# Side-chain replacements in a minibinder against a bacterial histidine kinase

The target is a bacterial histidine kinase, possibly a single domain of it: MLKKILIVDDSPVARLILKKCLPQDRDFTFLDAGNGQEGVEIFEKENPDLVFMDLTMPVMNGMQALEIIKKKNNNALVIVVTADIQSKSLMEVAKLGALMVLKKPPTQEKAEKAIRKAEEAFSERGSI

The starting design is a 78-residue minibinder: MTPAQQAEFDALDREFSRLRRELLALDPRAEKIDVVKEIPQFIAYFRANPGWFDPEEQLEVTRAGIAEVKALIAAASQ

Modelled complex:
């Protein structure tokens, strides 16, 4: 059962907005990180079931953090959340193995779809 | 994707392919330009991976790529 969610974004308001968009009928435990380096450190320590990763952050950007996380655990479920929808950026994210991309700001409908996709991927990982 | 979104996606795919051929006929070096290289890869990836990106946002990225290639053709034609 998907429960522990890491949200990596340098904006506390953006993290709150995302949390409010997620399904409220789940028993989620949230972990917050304000930059990519902190996100990687928390990923290693807490082994979250799902990561929401913002791409544009100070210190270490989300692209670098995604690459590191996927190298540490190729099965890690990472959803990229970004305002940047240029084709080059999206293709880089795809090559690194992100589960999906969610454009900022999230809507409740799109966040629900993202969680369902993550839950399906999490369930399939447990079955195999 | 709704049927209407799928129809638009297919039309944009054809339009981009046509514009790409036109641009490359004017300037073969344009194949190294990011939008010219990346949009066909993006279209193929989305077809293979439904749900990876929101369908309406996918259309927007492709529409922007088309607009960019049209601008490149206009510049190359002067």
């Amino acid at each position: 059962m998907l429960k522990k969610i890491l949200i990596v974004d340098d904006s506390p308001v953006a993290r709150l907005i995302l949390k409010k968009c997620l399904p409220q009928d789940r028993d989620f435990t949230f972990l917050d990180a304000g930059n990519g380096q902190e996100g990687v450190e928390i990923f290693e320590k807490e082994n979250p079931d799902l990561v929401f990763m913002d791409l544009t952050m100070p210190v270490m950007n989300g692209m670098q953090a995604l690459e590191i996380i996927k190298k540490k655990n190729n099965n890690a479920l990472v959803i990229v959340v970004t305002a940047d929808i240029q084709s080059k950026s999206l293709m880089e994210v795809a090559k690194l193995g992100a589960l999906m991309v969610l454009k900022k700001p999230p809507t409740q409908e799109k966040a629900e779809k993202a969680i369902r996709k993550a839950e399906e991927a999490f369930s399939e990982r447990g079955s195999i | 994707m709704t049927p209407a979104q799928q129809a638009e996606f297919d039309a944009l795919d054809r339009e981009f392919s046509r514009l790409r051929r036109e641009l490359l006929a004017l300037d073969p070096r344009a194949e190294k330009i990011d939008v010219v290289k990346e949009i066909p890869q993006f279209i193929a990836y989305f077809r293979a991976n439904p749900g990876w990106f929101d369908p309406e946002e996918q259309l927007e990225v492709t529409r922007a790529g088309i607009a960019e290639v049209k601008a490149l053709i206009a510049a190359a034609s002067q």

The site on the target includes a helix bearing S87, K88, L90, M91, V93, A94 and K95, the loop residues I85, A98, L99 and M100, and a strand bearing V101 and K103. Another helical stretch adds K110, K113 and K117. The binder meets this surface with helix 3, helix 4 and the loop between them.

All structures and outcomes here are computed predictions, with no binding measurements behind them. Each trial alters the incumbent, meaning the best design so far, and is judged against it.

## Helix 3 and the start of the loop

Trial 1. Binder I39, in helix 3, only grazes target S87, while binder G51, in the loop, brushes target M100 and K117. Is the design predicted to bind better with I39T and G51Y?

Result: No, worse. The variant cannot be placed reliably on the target, so its contacts are unknown. Threonine offers less nonpolar surface and tyrosine may crowd the loop, but the two effects cannot be separated.

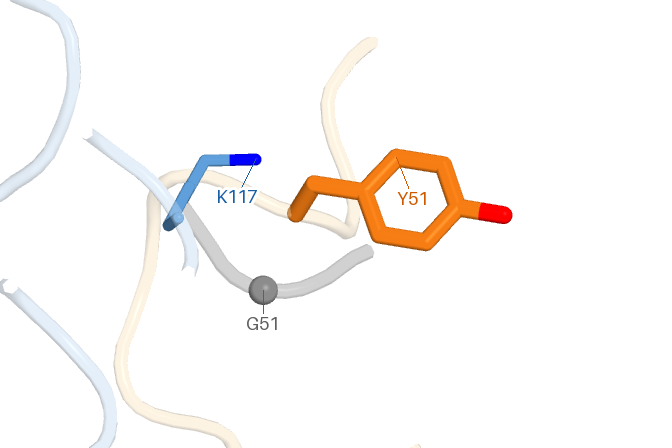
G51Y is shown near target K117, with the old residue in gray, the new one in orange and the target in blue. Throughout, dashed lines are the polar contacts of just the one model drawn; a bond that most other predictions lack is treated as absent in the text.

Trial 2. In helix 3, binder D34 forms a salt bridge with target K88, and binder F42 rests against target L90 and M91. Are D34E and F42H likely to make the binder stickier toward the target?

Result: No, likely less sticky. No dependable complex emerges. A polar histidine may be a poor partner for leucine and methionine, although the longer acid at position 34 could also contribute.

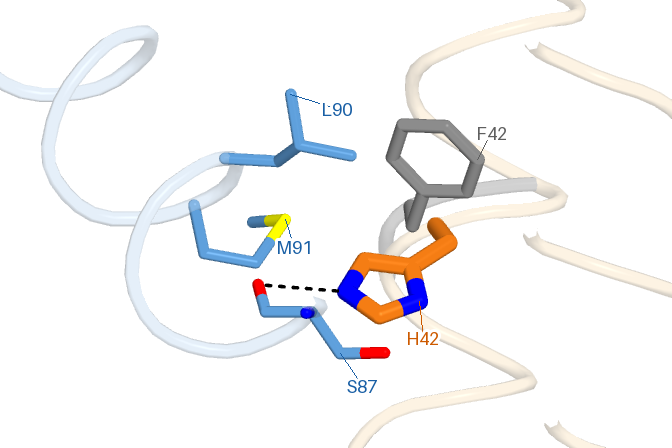
F42H is shown with target S87, L90 and M91.

Trial 3. Binder P50, in the loop, has only glancing contact with target K117. Should P50V be considered a predicted downgrade from the incumbent?

Result: Yes, a downgrade. The binding geometry becomes uncertain, and so faint a contact does not explain why. Proline restricts the backbone, so it may help hold the loop in shape.

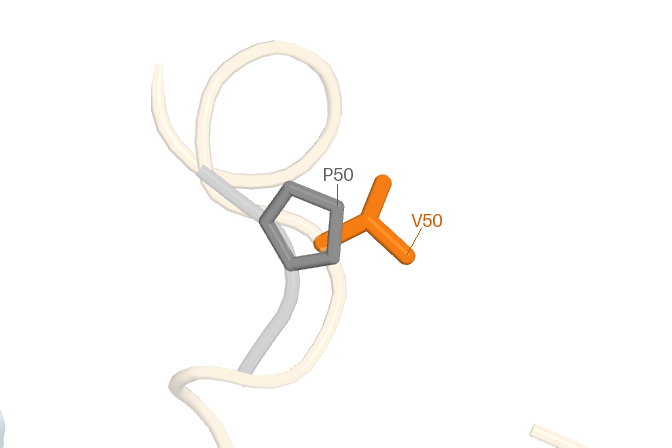
The P50V variant is laid onto the earlier design's pose, with no target residue close enough to be drawn.

Trial 4. G51E puts an acid in place of the binder glycine that skims target M100 and K117. Which tag fits its predicted binding: better, worse or tie?

Result: Worse. Despite the nearby target lysines, no trustworthy arrangement is found. Both variants that replace this glycine fare worse, which suggests that the loop needs its small size or backbone freedom. The starting design remains the incumbent.

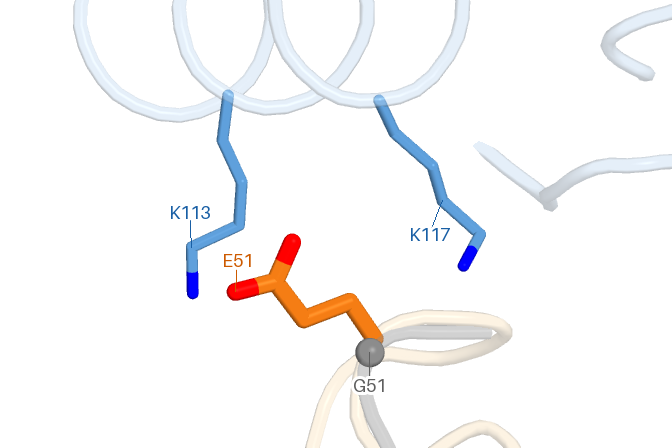
G51E is shown with target K113 and K117.

## Helix 3 against the target helix

Trial 5. Binder I39 lies just within reach of target S87. Is the interaction with the target likely to be reinforced by I39M?

Result: Yes, likely reinforced. Binder M39 settles against target S87, and binder F42 gains contact with the same serine. The longer, unbranched methionine probably spans a gap that a short, branched side chain cannot. I39M is carried forward.

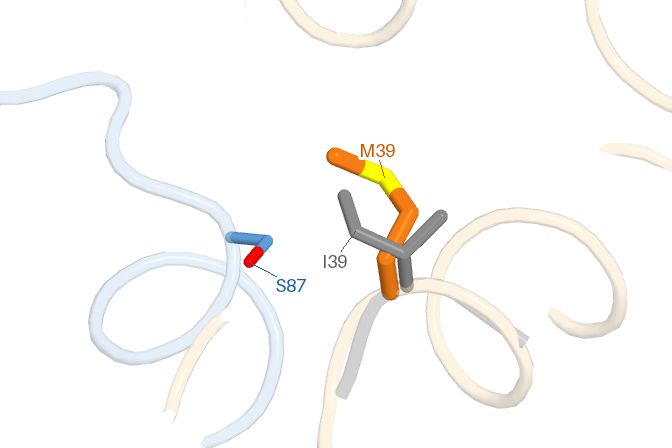
I39M is shown with target S87.

Trial 6. Binder Q41 lies against target M91. Would ordering Q41R be expected to give a better binder than the incumbent?

Result: No, a far worse binder is predicted. The variant has no well-defined position on the target. A plausible cause is repulsion between the arginine and target lysines such as K95.

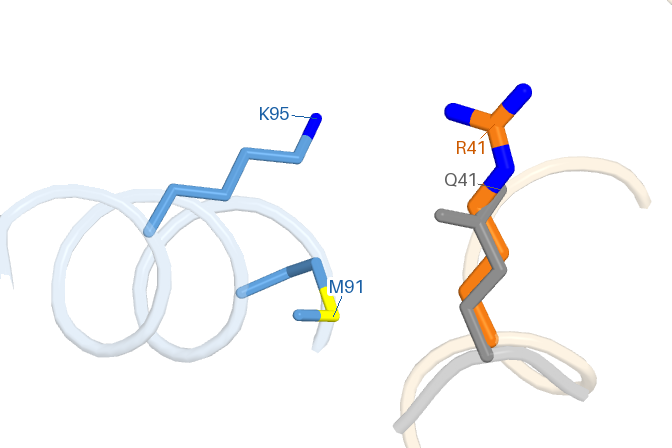
Q41R is shown with target M91 and K95.

Trial 7. Q41W swaps the same binder glutamine, beside target M91, for a large aromatic residue. Is the design predicted to bind better with it?

Result: No, about the same. Binder W41 reaches target M91, A94 and K95, and binder E38 also picks up target M91. The position appears to have room for uncharged bulk, but the wider contact brings no clear benefit, so the incumbent keeps Q41.

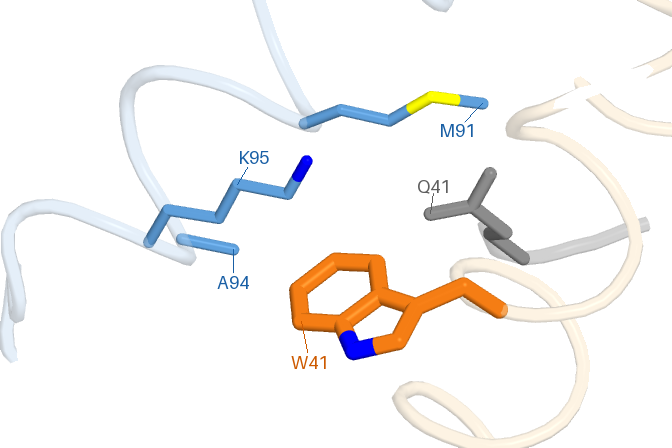
Q41W is shown with target M91, A94 and K95.

Trial 8. In the incumbent, binder D34 leans on target K88 and forms a salt bridge with it, while binder Y45 touches target A94. Are D34T and Y45W likely to make the binder stickier?

Result: No, likely much less sticky. The modelled complex is too uncertain to read. Threonine gives up the charge pairing, and tryptophan may be too bulky against the target helix; either or both could be responsible.

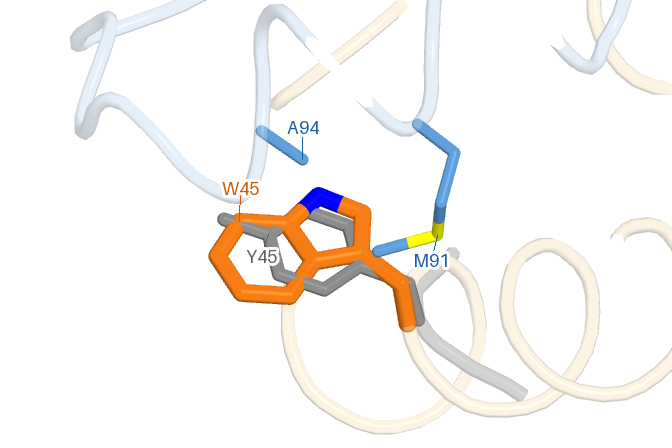
Y45W is shown with target M91 and A94.

## The loop against the target strand

Trial 9. Binder W52 nestles among target L90, V93, A94, M100 and V101. It also hydrogen-bonds to the backbone of target A98, and its own backbone hydrogen-bonds to that of target V101. Should W52T be considered a predicted downgrade?

Result: Yes, a large downgrade. No reliable binding mode remains. Threonine could in principle keep the backbone pairing, but it is probably far too small to cover this nonpolar patch.

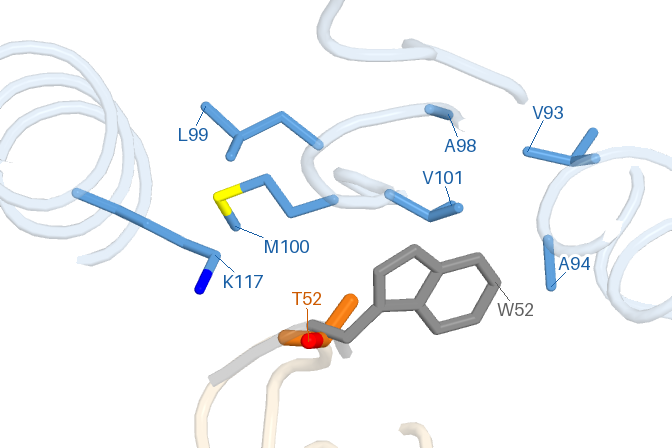
The W52T variant is laid onto the earlier design's pose, with target V93, A94, A98, L99, M100, V101 and K117.

Trial 10. Binder D54 sits against target K110 and forms a salt bridge with it. Is the prediction for D54E best tagged better, worse or tie?

Result: Worse, by a wide margin. The charge is unchanged, yet the binder no longer docks convincingly. The extra methylene may misplace the carboxylate or disturb the turn into helix 4, since aspartate often stabilizes the start of a helix.

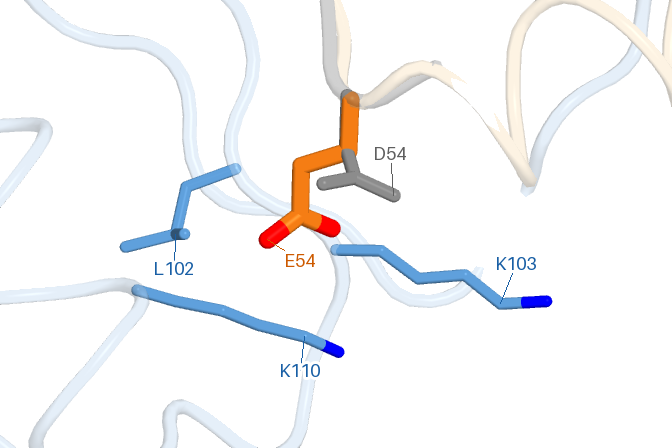
D54E is shown with target L102, K103 and K110.

Trial 11. W52I puts a branched, nonpolar residue in place of the binder tryptophan that links the target helix to target M100 and V101. Is this likely to reinforce the interaction?

Result: No, likely severely undermined. The variant's placement is unresolved. Taken with W52T, this suggests that nonpolar character alone is insufficient, and that the broad indole ring, perhaps with its hydrogen bond to target A98, is what suits the site.

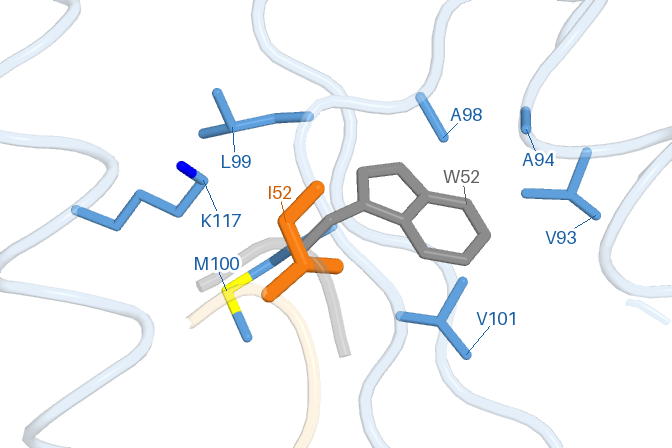
The W52I variant is laid onto the earlier design's pose, with target V93, A94, A98, L99, M100, V101 and K117.

## Positions 34 and 42 of helix 3

Trial 12. Binder D34 pairs with target K88, and binder F42 covers target S87, L90 and M91. Would ordering D34S with F42D be expected to give a better binder?

Result: No, a much worse binder is expected. No credible complex is obtained. Burying a carboxylate against leucine and methionine is probably costly, though removing the acid that pairs with target K88 may share the blame.

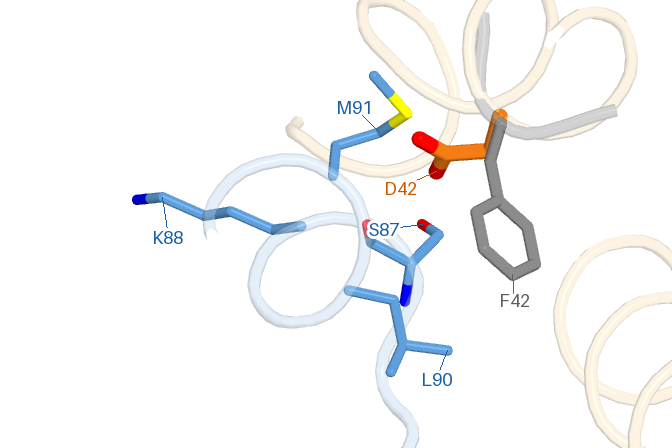
F42D is shown with the variant laid onto the earlier design's pose, beside target S87, K88, L90 and M91.

Trial 13. F42L exchanges the binder ring over target S87, L90 and M91 for a smaller aliphatic side chain. Is the design predicted to bind better with it?

Result: Yes, far better. Binder L42 keeps the same partners, and binder E38 now reaches target S87 and M91. Leucine stays nonpolar, unlike histidine or aspartate, and its smaller size may let the helices sit closer together. F42L joins I39M in the incumbent.

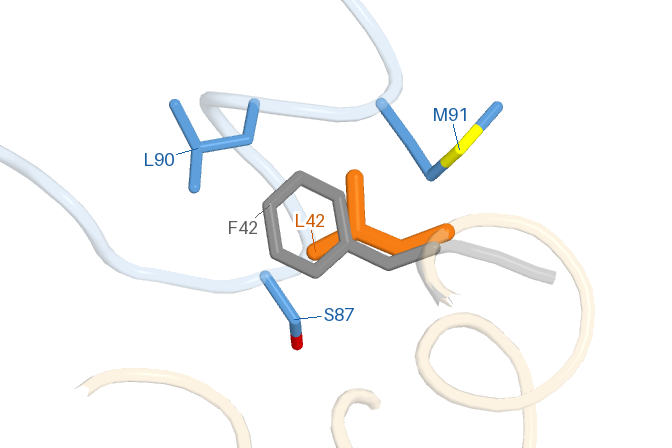
F42L is shown with target S87, L90 and M91.

Trial 14. Binder D34 still touches target K88 in this incumbent, though without a salt bridge. Is D34Y likely to make the binder stickier?

Result: No, likely far less sticky. Binder Y34 stays against target K88 and binder V61 gains target S87, but binder E38 loses contact with target S87, K88 and M91. The bulky ring may push this part of helix 3 away. Every variant lacking D34 fares worse, although only this one isolates the position.

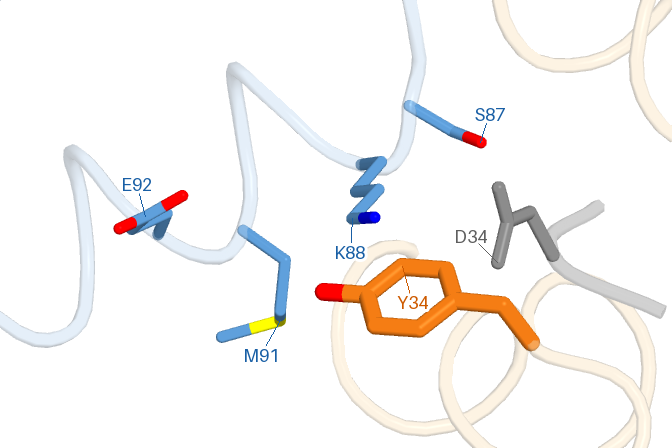
D34Y is shown with target S87, K88, M91 and E92.

## The loop and its flanking helices

Trial 15. Binder F53, in the loop, contacts target I85, L90 and V101. Should F53M be considered a predicted downgrade?

Result: No, essentially a lateral move. Binder M53 retains only target L90. Binder E60 gains contact with target I85 and a salt bridge to target K103, while binder E57 loses its bridge to that lysine. These shifts may offset one another, and the incumbent keeps F53.

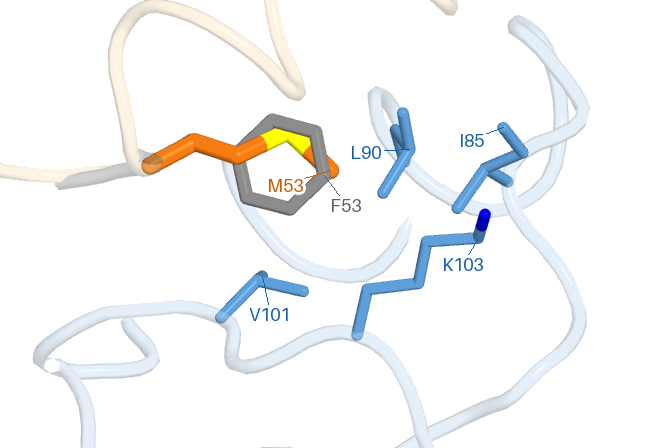
F53M is shown with target I85, L90, V101 and K103.

Trial 16. Binder E38, in helix 3, lies across target S87, K88 and M91. Binder E57, in helix 4, rests on target K103 and forms salt bridges with it and target K110. Which tag fits the prediction for E38Y with E57D: better, worse or tie?

Result: Better. Binder Y38 keeps the same neighbors, and binder D57 still touches target K103 and pairs with target K110. The salt bridge to target K103 passes to binder E60, while binder F53 trades target L90 for K103. Tyrosine may cover the target helix more fully, but neither replacement can be credited alone. Both are carried forward.

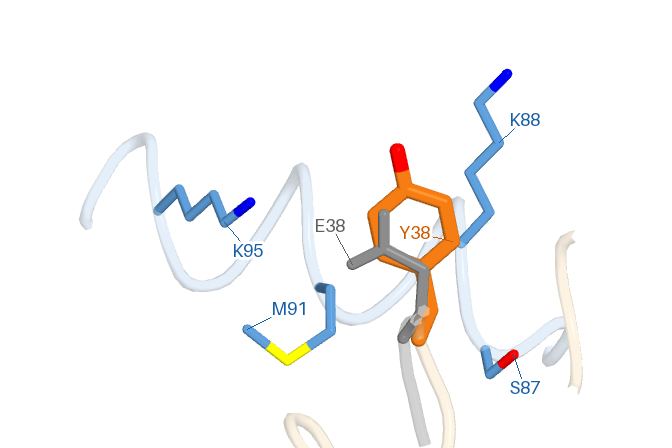
E38Y is shown with target S87, K88, M91 and K95.

## The whole interface

The best design overall carries E38Y, I39M, F42L and E57D: MTPAQQAEFDALDREFSRLRRELLALDPRAEKIDVVKYMPQLIAYFRANPGWFDPEDQLEVTRAGIAEVKALIAAASQ

It is predicted to bind far better than the starting design, and its interface is modelled with confidence.

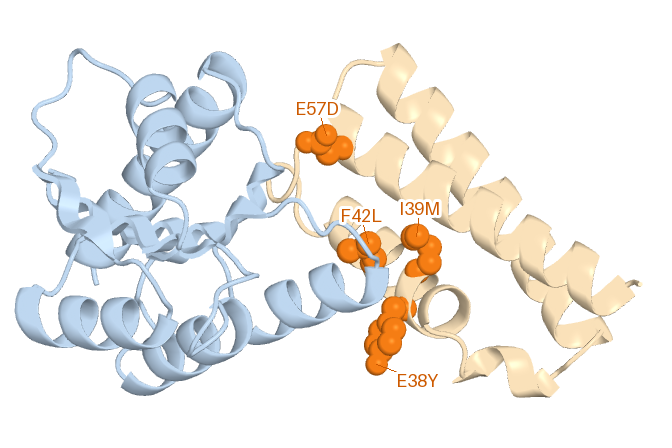
The final complex is shown with the target in pale blue, the binder in pale orange and the side chains that differ from the start as orange spheres.

Against the target helix, the predictions favor a closely fitted, largely nonpolar face on binder helix 3. Leucine at 42 suits target L90 and M91, and methionine at 39 reaches target S87. Tyrosine at binder position 38 is favored in combination with aspartate at 57. Binder position 41 accepts glutamine or tryptophan, while Y45 is retained beside target A94.

In the binder loop, the predictions favor tryptophan at 52 as the apparent anchor, proline and glycine just before it, and a nonpolar phenylalanine or methionine at 53. Around this core, binder acids meet target lysines: D34 lies against K88, D54 and D57 pair with K110, and E60 pairs with K103.

They disfavor smaller side chains at binder position 52, arginine at 41, tyrosine at 34, a longer acid at 54 and the replacements tried at 50 and 51. Polar residues at 42 and tryptophan at 45 also look risky, though that evidence comes only from paired replacements.